Biochemist: What are we starting from, and how does it sit?

Structural biologist: A nanobody and the nickel insertion protein of Lactiplantibacillus plantarum, possibly just one domain of it. The starting design has no reliable docked position. Every structure and outcome here is a prediction, with no measured affinity behind it.

Biochemist: I'm numbering each chain sequentially, without an antibody scheme.

The target is: KLTVLGNVNDKDLLTKLILQETTTIGVRYQTWQRTIMQRHFLTVATPYGNVQVKVATYQDIEKKMPEYADCAQRAQQFHIPFRMVYQAALVAVSKKY

The starting nanobody is: QVQLVESGGGLVQAGGSLRLSCAASGSISSMDFVGWYRQAPGKQRELVAVIHSGGITNYADSVEGRSTISSDNAKNTVYLQLSSLKPEDTAVYYCNAFRPLRTPTGEGDSYWGQGTQVTVSS

Backbone model:
Amino acid sequence: KLTVLGNVNDKDLLTKLILQETTTIGVRYQTWQRTIMQRHFLTVATPYGNVQVKVATYQDIEKKMPEYADCAQRAQQFHIPFRMVYQAALVAVSKKY
Amino acid sequence: QVQLVESGGGLVQAGGSLRLSCAASGSISSMDFVGWYRQAPGKQRELVAVIHSGGITNYADSVEGRSTISSDNAKNTVYLQLSSLKPEDTAVYYCNAFRPLRTPTGEGDSYWGQGTQVTVSS
Repeated sequence: KLTVLGNVNDKDLLTKLILQETTTIGVRYQTWQRTIMQRHFLTVATPYGNVQVKVATYQDIEKKMPEYADCAQRAQQFHIPFRMVYQAALVAVSKKY
Repeated sequence: QVQLVESGGGLVQAGGSLRLSCAASGSISSMDFVGWYRQAPGKQRELVAVIHSGGITNYADSVEGRSTISSDNAKNTVYLQLSSLKPEDTAVYYCNAFRPLRTPTGEGDSYWGQGTQVTVSS
């Protein structure tokens, strides 16, 4: 079973590609709607320096995700585990702005 | 404002132990992070251990398994227990208390003590 996810504008292109590159003589398709969270970044201070945190929101749902690259850089600079920086960023961002 | 005073340093033989204390003039529990750093002559200051609000502790790789950070909120003091000391642990040890400010620009309050000397002889 081959499943391809693409933009609706690419349907004919992807259909042609599947028919050309496989042994199938038919392609089933469906259009999906999706809900996506609003996203923005905050900069939070930690003892190891500043870390950007992605904040995603939808209604009363909120997700806070420290950026991997910032946490990795700080961890390397301080010779400490990545999780230590990640946890510090979560503590810092949990105080509302 | 928080003032921090370290104590417990001194001269110790390799393999020995010390307990460092960091006494605060203000409430230490109002700080989100309290930690210990050290600086040997000619080297940059480096992290040793941190205790987070909520009691989570973290250690630098160089002291993992040989150190314990703890807090006593009733005495407004944070401790660092060092064991199996090595000559390379010789440094001035500093206490730091850090509180992120509630701004989107990443500011925070950072308070440092004066330091306490730890010397490990071979």

How does the candidate F33D+L101F+R102K+T105V compare with this parent sequence?

Structural biologist: These CDR1 and CDR3 residues have no known contacts to begin with. The candidate probably underperforms its parent. It also lacks a reliable pose, so contacts can't explain why.

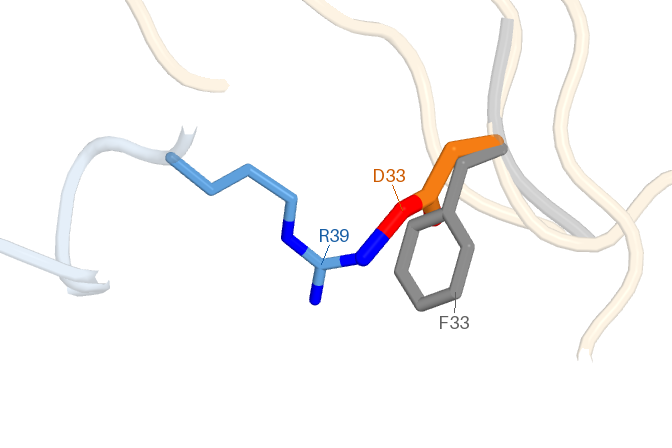
F33D near target Arg39, with the old binder laid onto the new pose, the old side chain gray, the new one orange and the target blue. These views use one predicted model apiece and draw its polar contacts as dashes; the text goes by what most predictions agree on, which may be fewer bonds.

Biochemist: Does F33L+G106T improve binding?

Structural biologist: Neither binder Phe33 nor Gly106 has an established partner. No, predicted binding gets worse, and the placement stays too uncertain to suggest a reason.

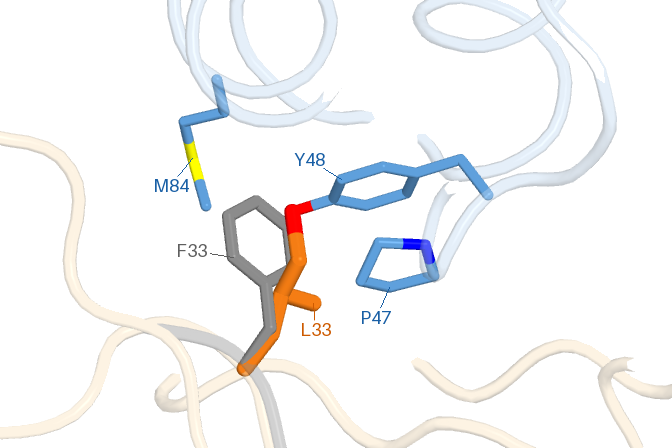
F33L near target Pro47, Tyr48 and Met84, with the old binder laid onto the new pose.

Biochemist: What's your verdict on S53P+T103V?

Structural biologist: Binder Ser53 in CDR2 and Thr103 in CDR3 likewise start without defined contacts. Very favourable: predicted binding rises sharply, and this becomes the parent sequence. A credible pose appears, with Pro53 against the target's helical Val91 and Val103 grazing its Thr43 and Tyr97. Proline may stiffen CDR2 while offering a nonpolar surface, but I can't separate the two substitutions.

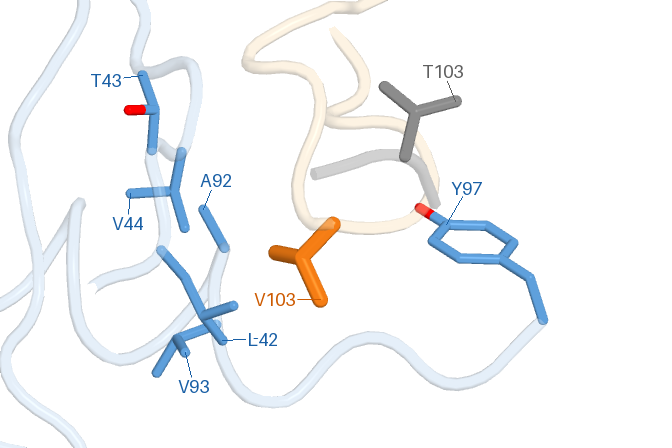
T103V with target Leu42, Thr43, Val44, Ala92, Val93 and Tyr97.

Biochemist: What does N58D+L101K do to the strength of the complex?

Structural biologist: Asn58 in CDR2 hydrogen-bonds to target Tyr48 and rests on Ile80 and Met84, while binder Leu101 bonds through its backbone to target Tyr97. The modelled complex weakens greatly. Asp58 keeps only Met84, perhaps because a charge suits that nonpolar patch poorly. Lys101 reaches target Ala45 and Tyr97, and other contacts form, but the salt bridge from binder Asp32 to target Lys95 goes, along with hydrogen bonds to target Pro47 and His79.

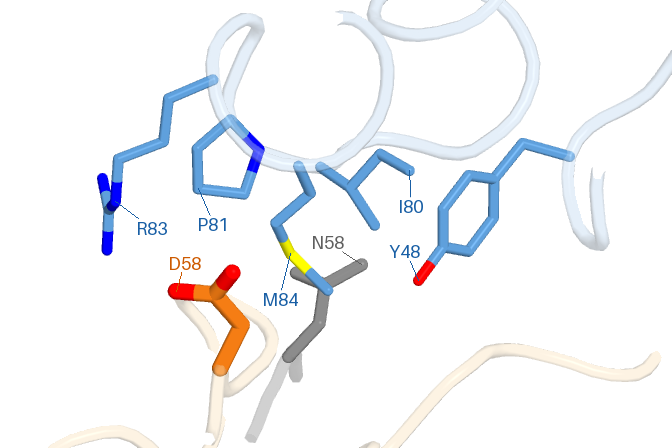
N58D with target Tyr48, Ile80, Pro81, Arg83 and Met84.

Biochemist: Is H52Y+L101I+V103I+P104T a stronger binder, a weaker one or unchanged?

Structural biologist: His52 in CDR2 hydrogen-bonds to target Tyr48 and Gln87 and nestles against Tyr48, Met84 and Ala88. In CDR3, Leu101 has its bond to target Tyr97, and Val103 and Pro104 make only glancing contacts. It's predicted to be much weaker, with no dependable pose. Replacing the well-connected histidine may contribute.

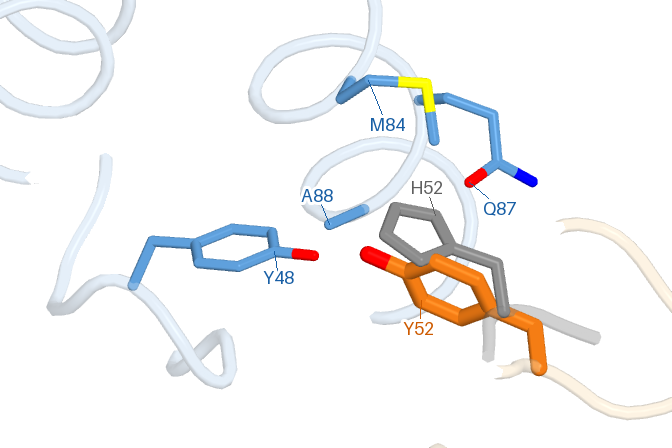
H52Y near target Tyr48, Met84, Gln87 and Ala88, with the variant laid onto the earlier design's pose.

Biochemist: How does P53G+F98L+L101I+R102K measure up?

Structural biologist: Binder Pro53 touches target Val91. In CDR3, Phe98 covers target Ala45, Thr46 and Pro47, and Leu101 and Arg102 meet target Tyr97. It probably falls far below the parent and no longer docks convincingly. Losing both a rigid proline and a broad aromatic face could explain that.

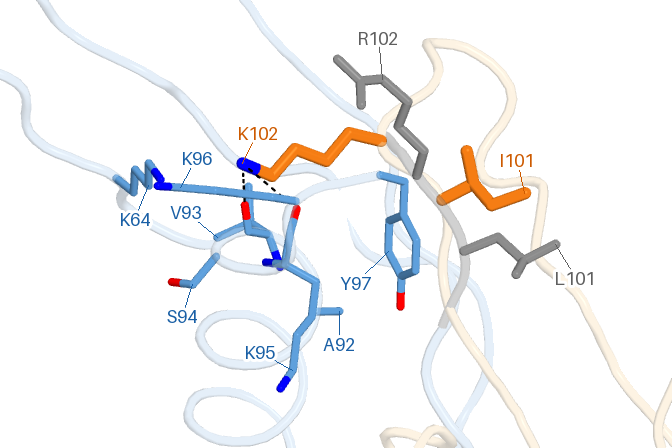
R102K and L101I with target Lys64 and the stretch from Ala92 to Tyr97.

Biochemist: Does P100V+T105N+G108N+S110Q help binding?

Structural biologist: All are in CDR3. Pro100 rests on target Ala92, Thr105 and Gly108 brush target Thr43 and Ala45, and Ser110 has no steady partner. Yes, predicted binding improves, and all four carry forward. Val100 keeps Ala92 and adds a backbone hydrogen bond to target Lys95, while Asn108 settles against Ala45, though binder Phe33 leaves target Val91. Replacing proline frees a backbone NH and replacing glycine adds contact surface, so either might help.

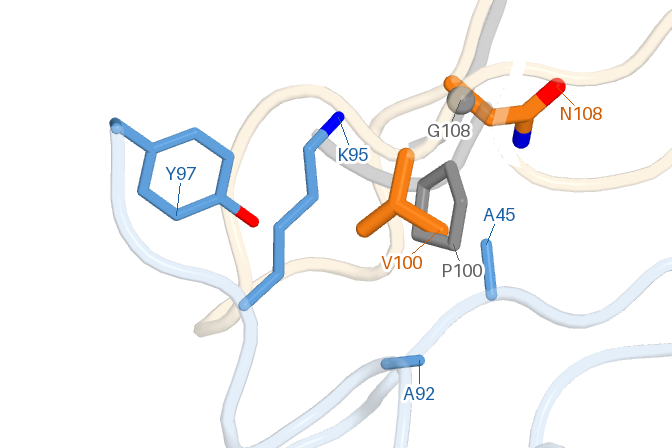
P100V and G108N with target Ala45, Ala92, Lys95 and Tyr97.

Biochemist: How would you judge H52Y+V103T?

Structural biologist: Binder His52 bridges target Tyr48 and Gln87, and Val103 now lies against target Leu42 and Val44. Unfavourable; predicted binding goes down. Tyr52 still bonds to Tyr48 but trades the Gln87 bond for one to the target's Met84 backbone. Thr103 only skims target Thr43 and Tyr97, and binder Val100 loses its bond to target Lys95. Threonine's hydroxyl may suit the greasy strand surface less well, though tyrosine could share the blame.

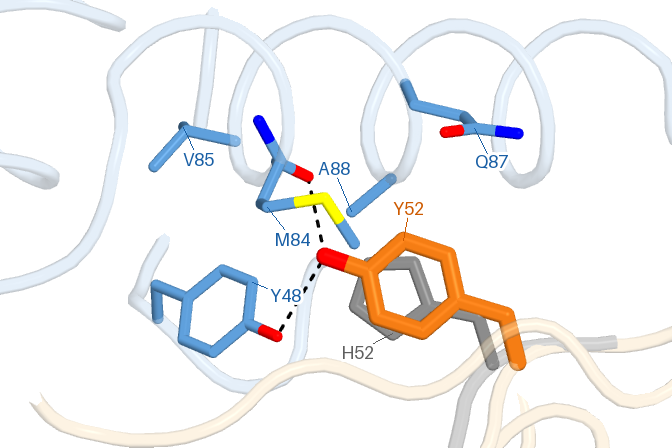
H52Y with target Tyr48, Met84, Val85, Gln87 and Ala88.

Biochemist: What happens to the complex with D32M+P53W?

Structural biologist: Asp32 in CDR1 forms a salt bridge with target Lys95, and binder Pro53 sits on target Val91. The prediction is a far weaker complex, with no trustworthy pose. Methionine can't pair with the lysine's charge, and tryptophan may crowd the helix.

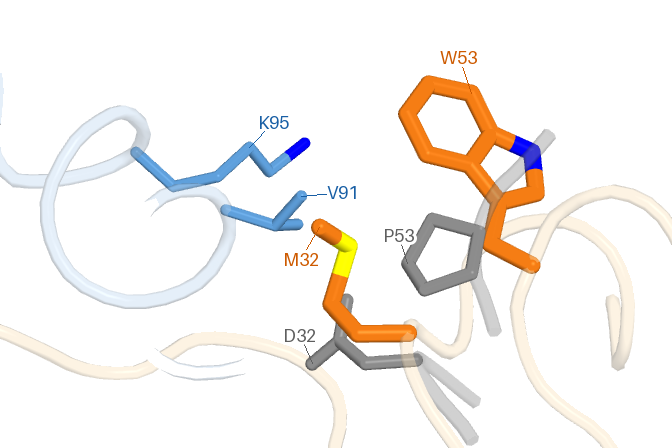
D32M and P53W with target Val91 and Lys95.

Biochemist: Where does F33I+N105Y fall: stronger, weaker or the same?

Structural biologist: Binder Phe33 lies against target Pro47 and Ala88, while Asn105 just reaches target Thr43. Much weaker in the prediction, and the pose becomes uncertain. Branched isoleucine may not fill the space of a flat ring, but tyrosine's effect isn't separable.

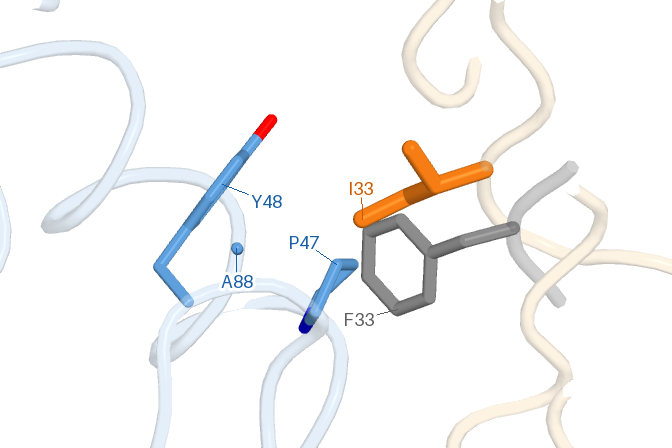
F33I with target Pro47, Tyr48 and Ala88.

Biochemist: How does D32E+G106S compare with the parent?

Structural biologist: Binder Asp32 pairs with target Lys95, and Gly106 bonds backbone to backbone with Thr43 on a target strand. The candidate probably does worse. Glu32 preserves the salt bridge, but Ser106 has no steady contact, and binder Pro104 also loses its backbone bond to Thr43. The loop may need glycine's conformational freedom to lie along that strand.

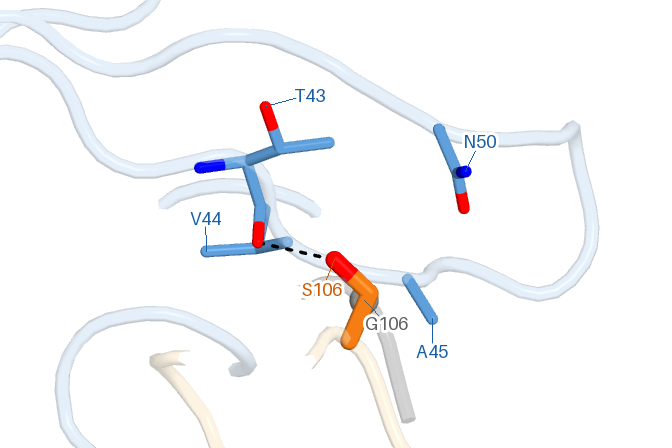
G106S with target Thr43, Val44, Ala45 and Asn50.

Biochemist: Is binding any better with R102E+P104D+E107L?

Structural biologist: In CDR3, Arg102 and Glu107 graze target Tyr97 and Ala45, while Pro104 touches target Leu42 and bonds to the Thr43 backbone. Yes, it's expected to bind better, and it becomes the parent sequence. Asp104 engages the same two residues, Glu102 and Leu107 remain peripheral, and binder Asn105 gains a backbone bond to Thr43. Closer pairing with the strand may be the benefit.

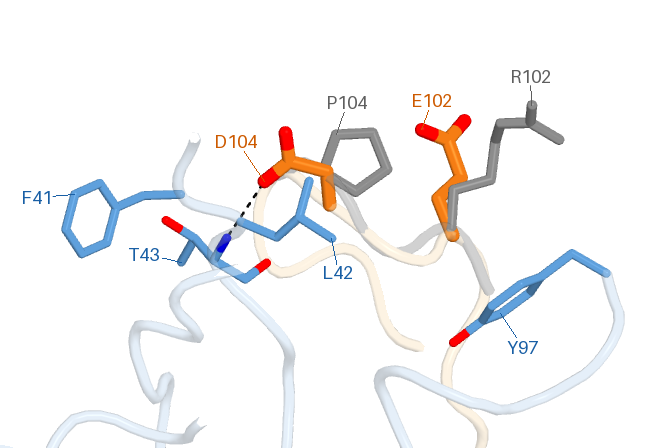
P104D and R102E with target Phe41, Leu42, Thr43 and Tyr97.

Biochemist: And your verdict on P53W+N58I+Y59I+V100M?

Structural biologist: In CDR2, Pro53 meets target Val91, Asn58 bonds to target Tyr48, and Tyr59 brushes target Ile80 and Pro81. Binder Val100 contacts target Lys95 and Tyr97. Strongly unfavourable: predicted binding plunges, and no clear pose remains. Isoleucine can't make asparagine's side-chain bond, and tryptophan may again be too bulky.

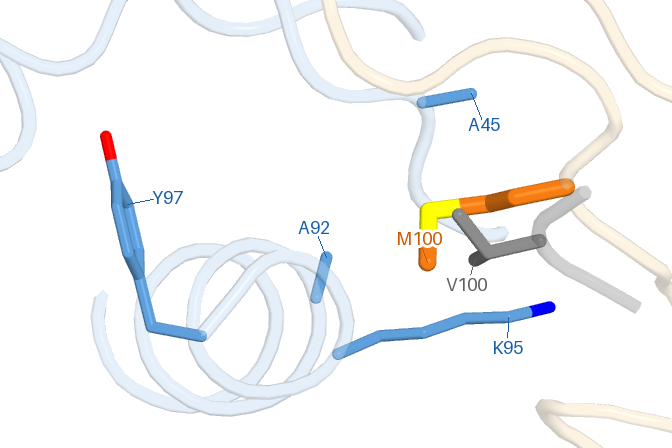
V100M with target Ala45, Ala92, Lys95 and Tyr97.

Biochemist: How does H52W+F98H+L101F+G106P affect the complex's strength?

Structural biologist: Binder His52 bonds to target Tyr48 and Gln87, Phe98 covers target Ala45 through Pro47, Leu101 skims target Tyr97, and Gly106 pairs with target Thr43. The computed complex is much weaker and can't be placed reliably. Proline lacks a backbone NH for strand pairing, and tryptophan may overfill the histidine's site, but neither is tested alone.

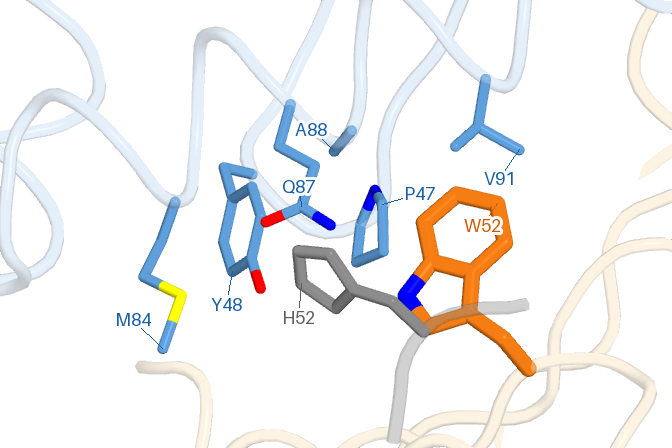
H52W with target Pro47, Tyr48, Met84, Gln87, Ala88 and Val91.

Biochemist: Would you class V50I+Y59L+F98W as stronger, weaker or unchanged?

Structural biologist: Val50 in CDR2 rests on target Tyr48, binder Tyr59 brushes target Ile80 and Pro81, and Phe98 has its Ala45 to Pro47 patch. It's predicted to be far weaker. Yet Trp98 keeps that patch, Ile50 adds target Pro47, and Leu59 still grazes Ile80, while binder Val100 shifts from target Tyr97 to Ala92. These contacts don't explain such a large drop.

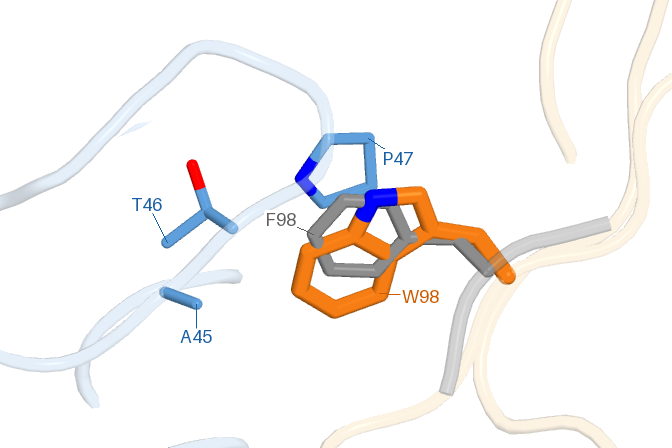
F98W with target Ala45, Thr46 and Pro47.

Biochemist: How does I56D+D104F+N105Y fare against the parent?

Structural biologist: Ile56 in CDR2 lightly touches target Met84 and Gln87, and binder Asp104 and Asn105 both bond to the target's Thr43 backbone. It probably underperforms. Asp56 only grazes Gln87. Phe104 keeps target Leu42, but both Thr43 bonds disappear, and binder Val100 switches its backbone bond from target Lys95 to Lys96. The aromatic side chains may pull CDR3 off the strand.

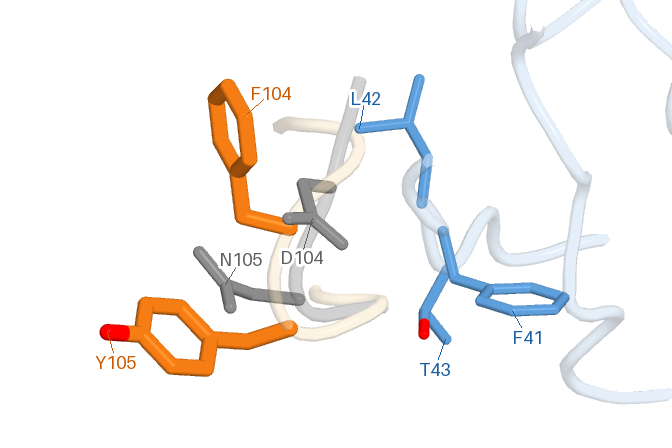
D104F and N105Y with target Phe41, Leu42 and Thr43.

Biochemist: Which design comes out best overall?

Structural biologist: The one combining S53P+T103V, P100V+T105N+G108N+S110Q and R102E+P104D+E107L. It has a confidently modelled interface and is predicted to bind far better than the start.

Its sequence is: QVQLVESGGGLVQAGGSLRLSCAASGSISSMDFVGWYRQAPGKQRELVAVIHPGGITNYADSVEGRSTISSDNAKNTVYLQLSSLKPEDTAVYYCNAFRVLEVDNGLNDQYWGQGTQVTVSS

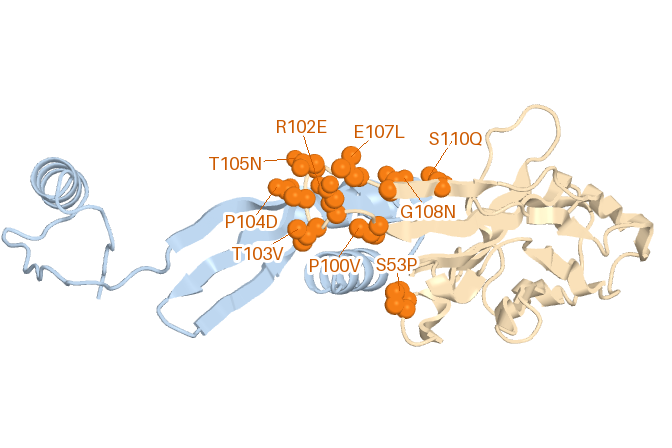
The whole final complex, with the target pale blue, the binder pale orange and side chains that differ from the start as orange spheres.

Biochemist: So what does this target want from a binder?

Structural biologist: The predictions favor nonpolar packing around its Pro47, Tyr48 and neighbouring helix, supplied by binder Phe33, Val50, Pro53, Phe98 and framework Leu47. Neutral hydrogen-bonding side chains suit the Tyr48 region, as with binder His52 and Asn58. An acid at binder position 32 pairs with target Lys95, and framework Asp61 bonds to the backbone of target His79.

In CDR3, they favor compact hydrophobes, Val100 and Val103, near target Tyr97. Binder Asp104, Asn105 and Gly106 hydrogen-bond to the target's Thr43 backbone, with Asn108 against target Ala45.

They disfavor candidates with larger rings at binder positions 52, 53 or 98, aromatics at 104 or 105, or replacements for Phe33, Asn58 or Gly106. Every substitution came with others, so each of these preferences is an inference.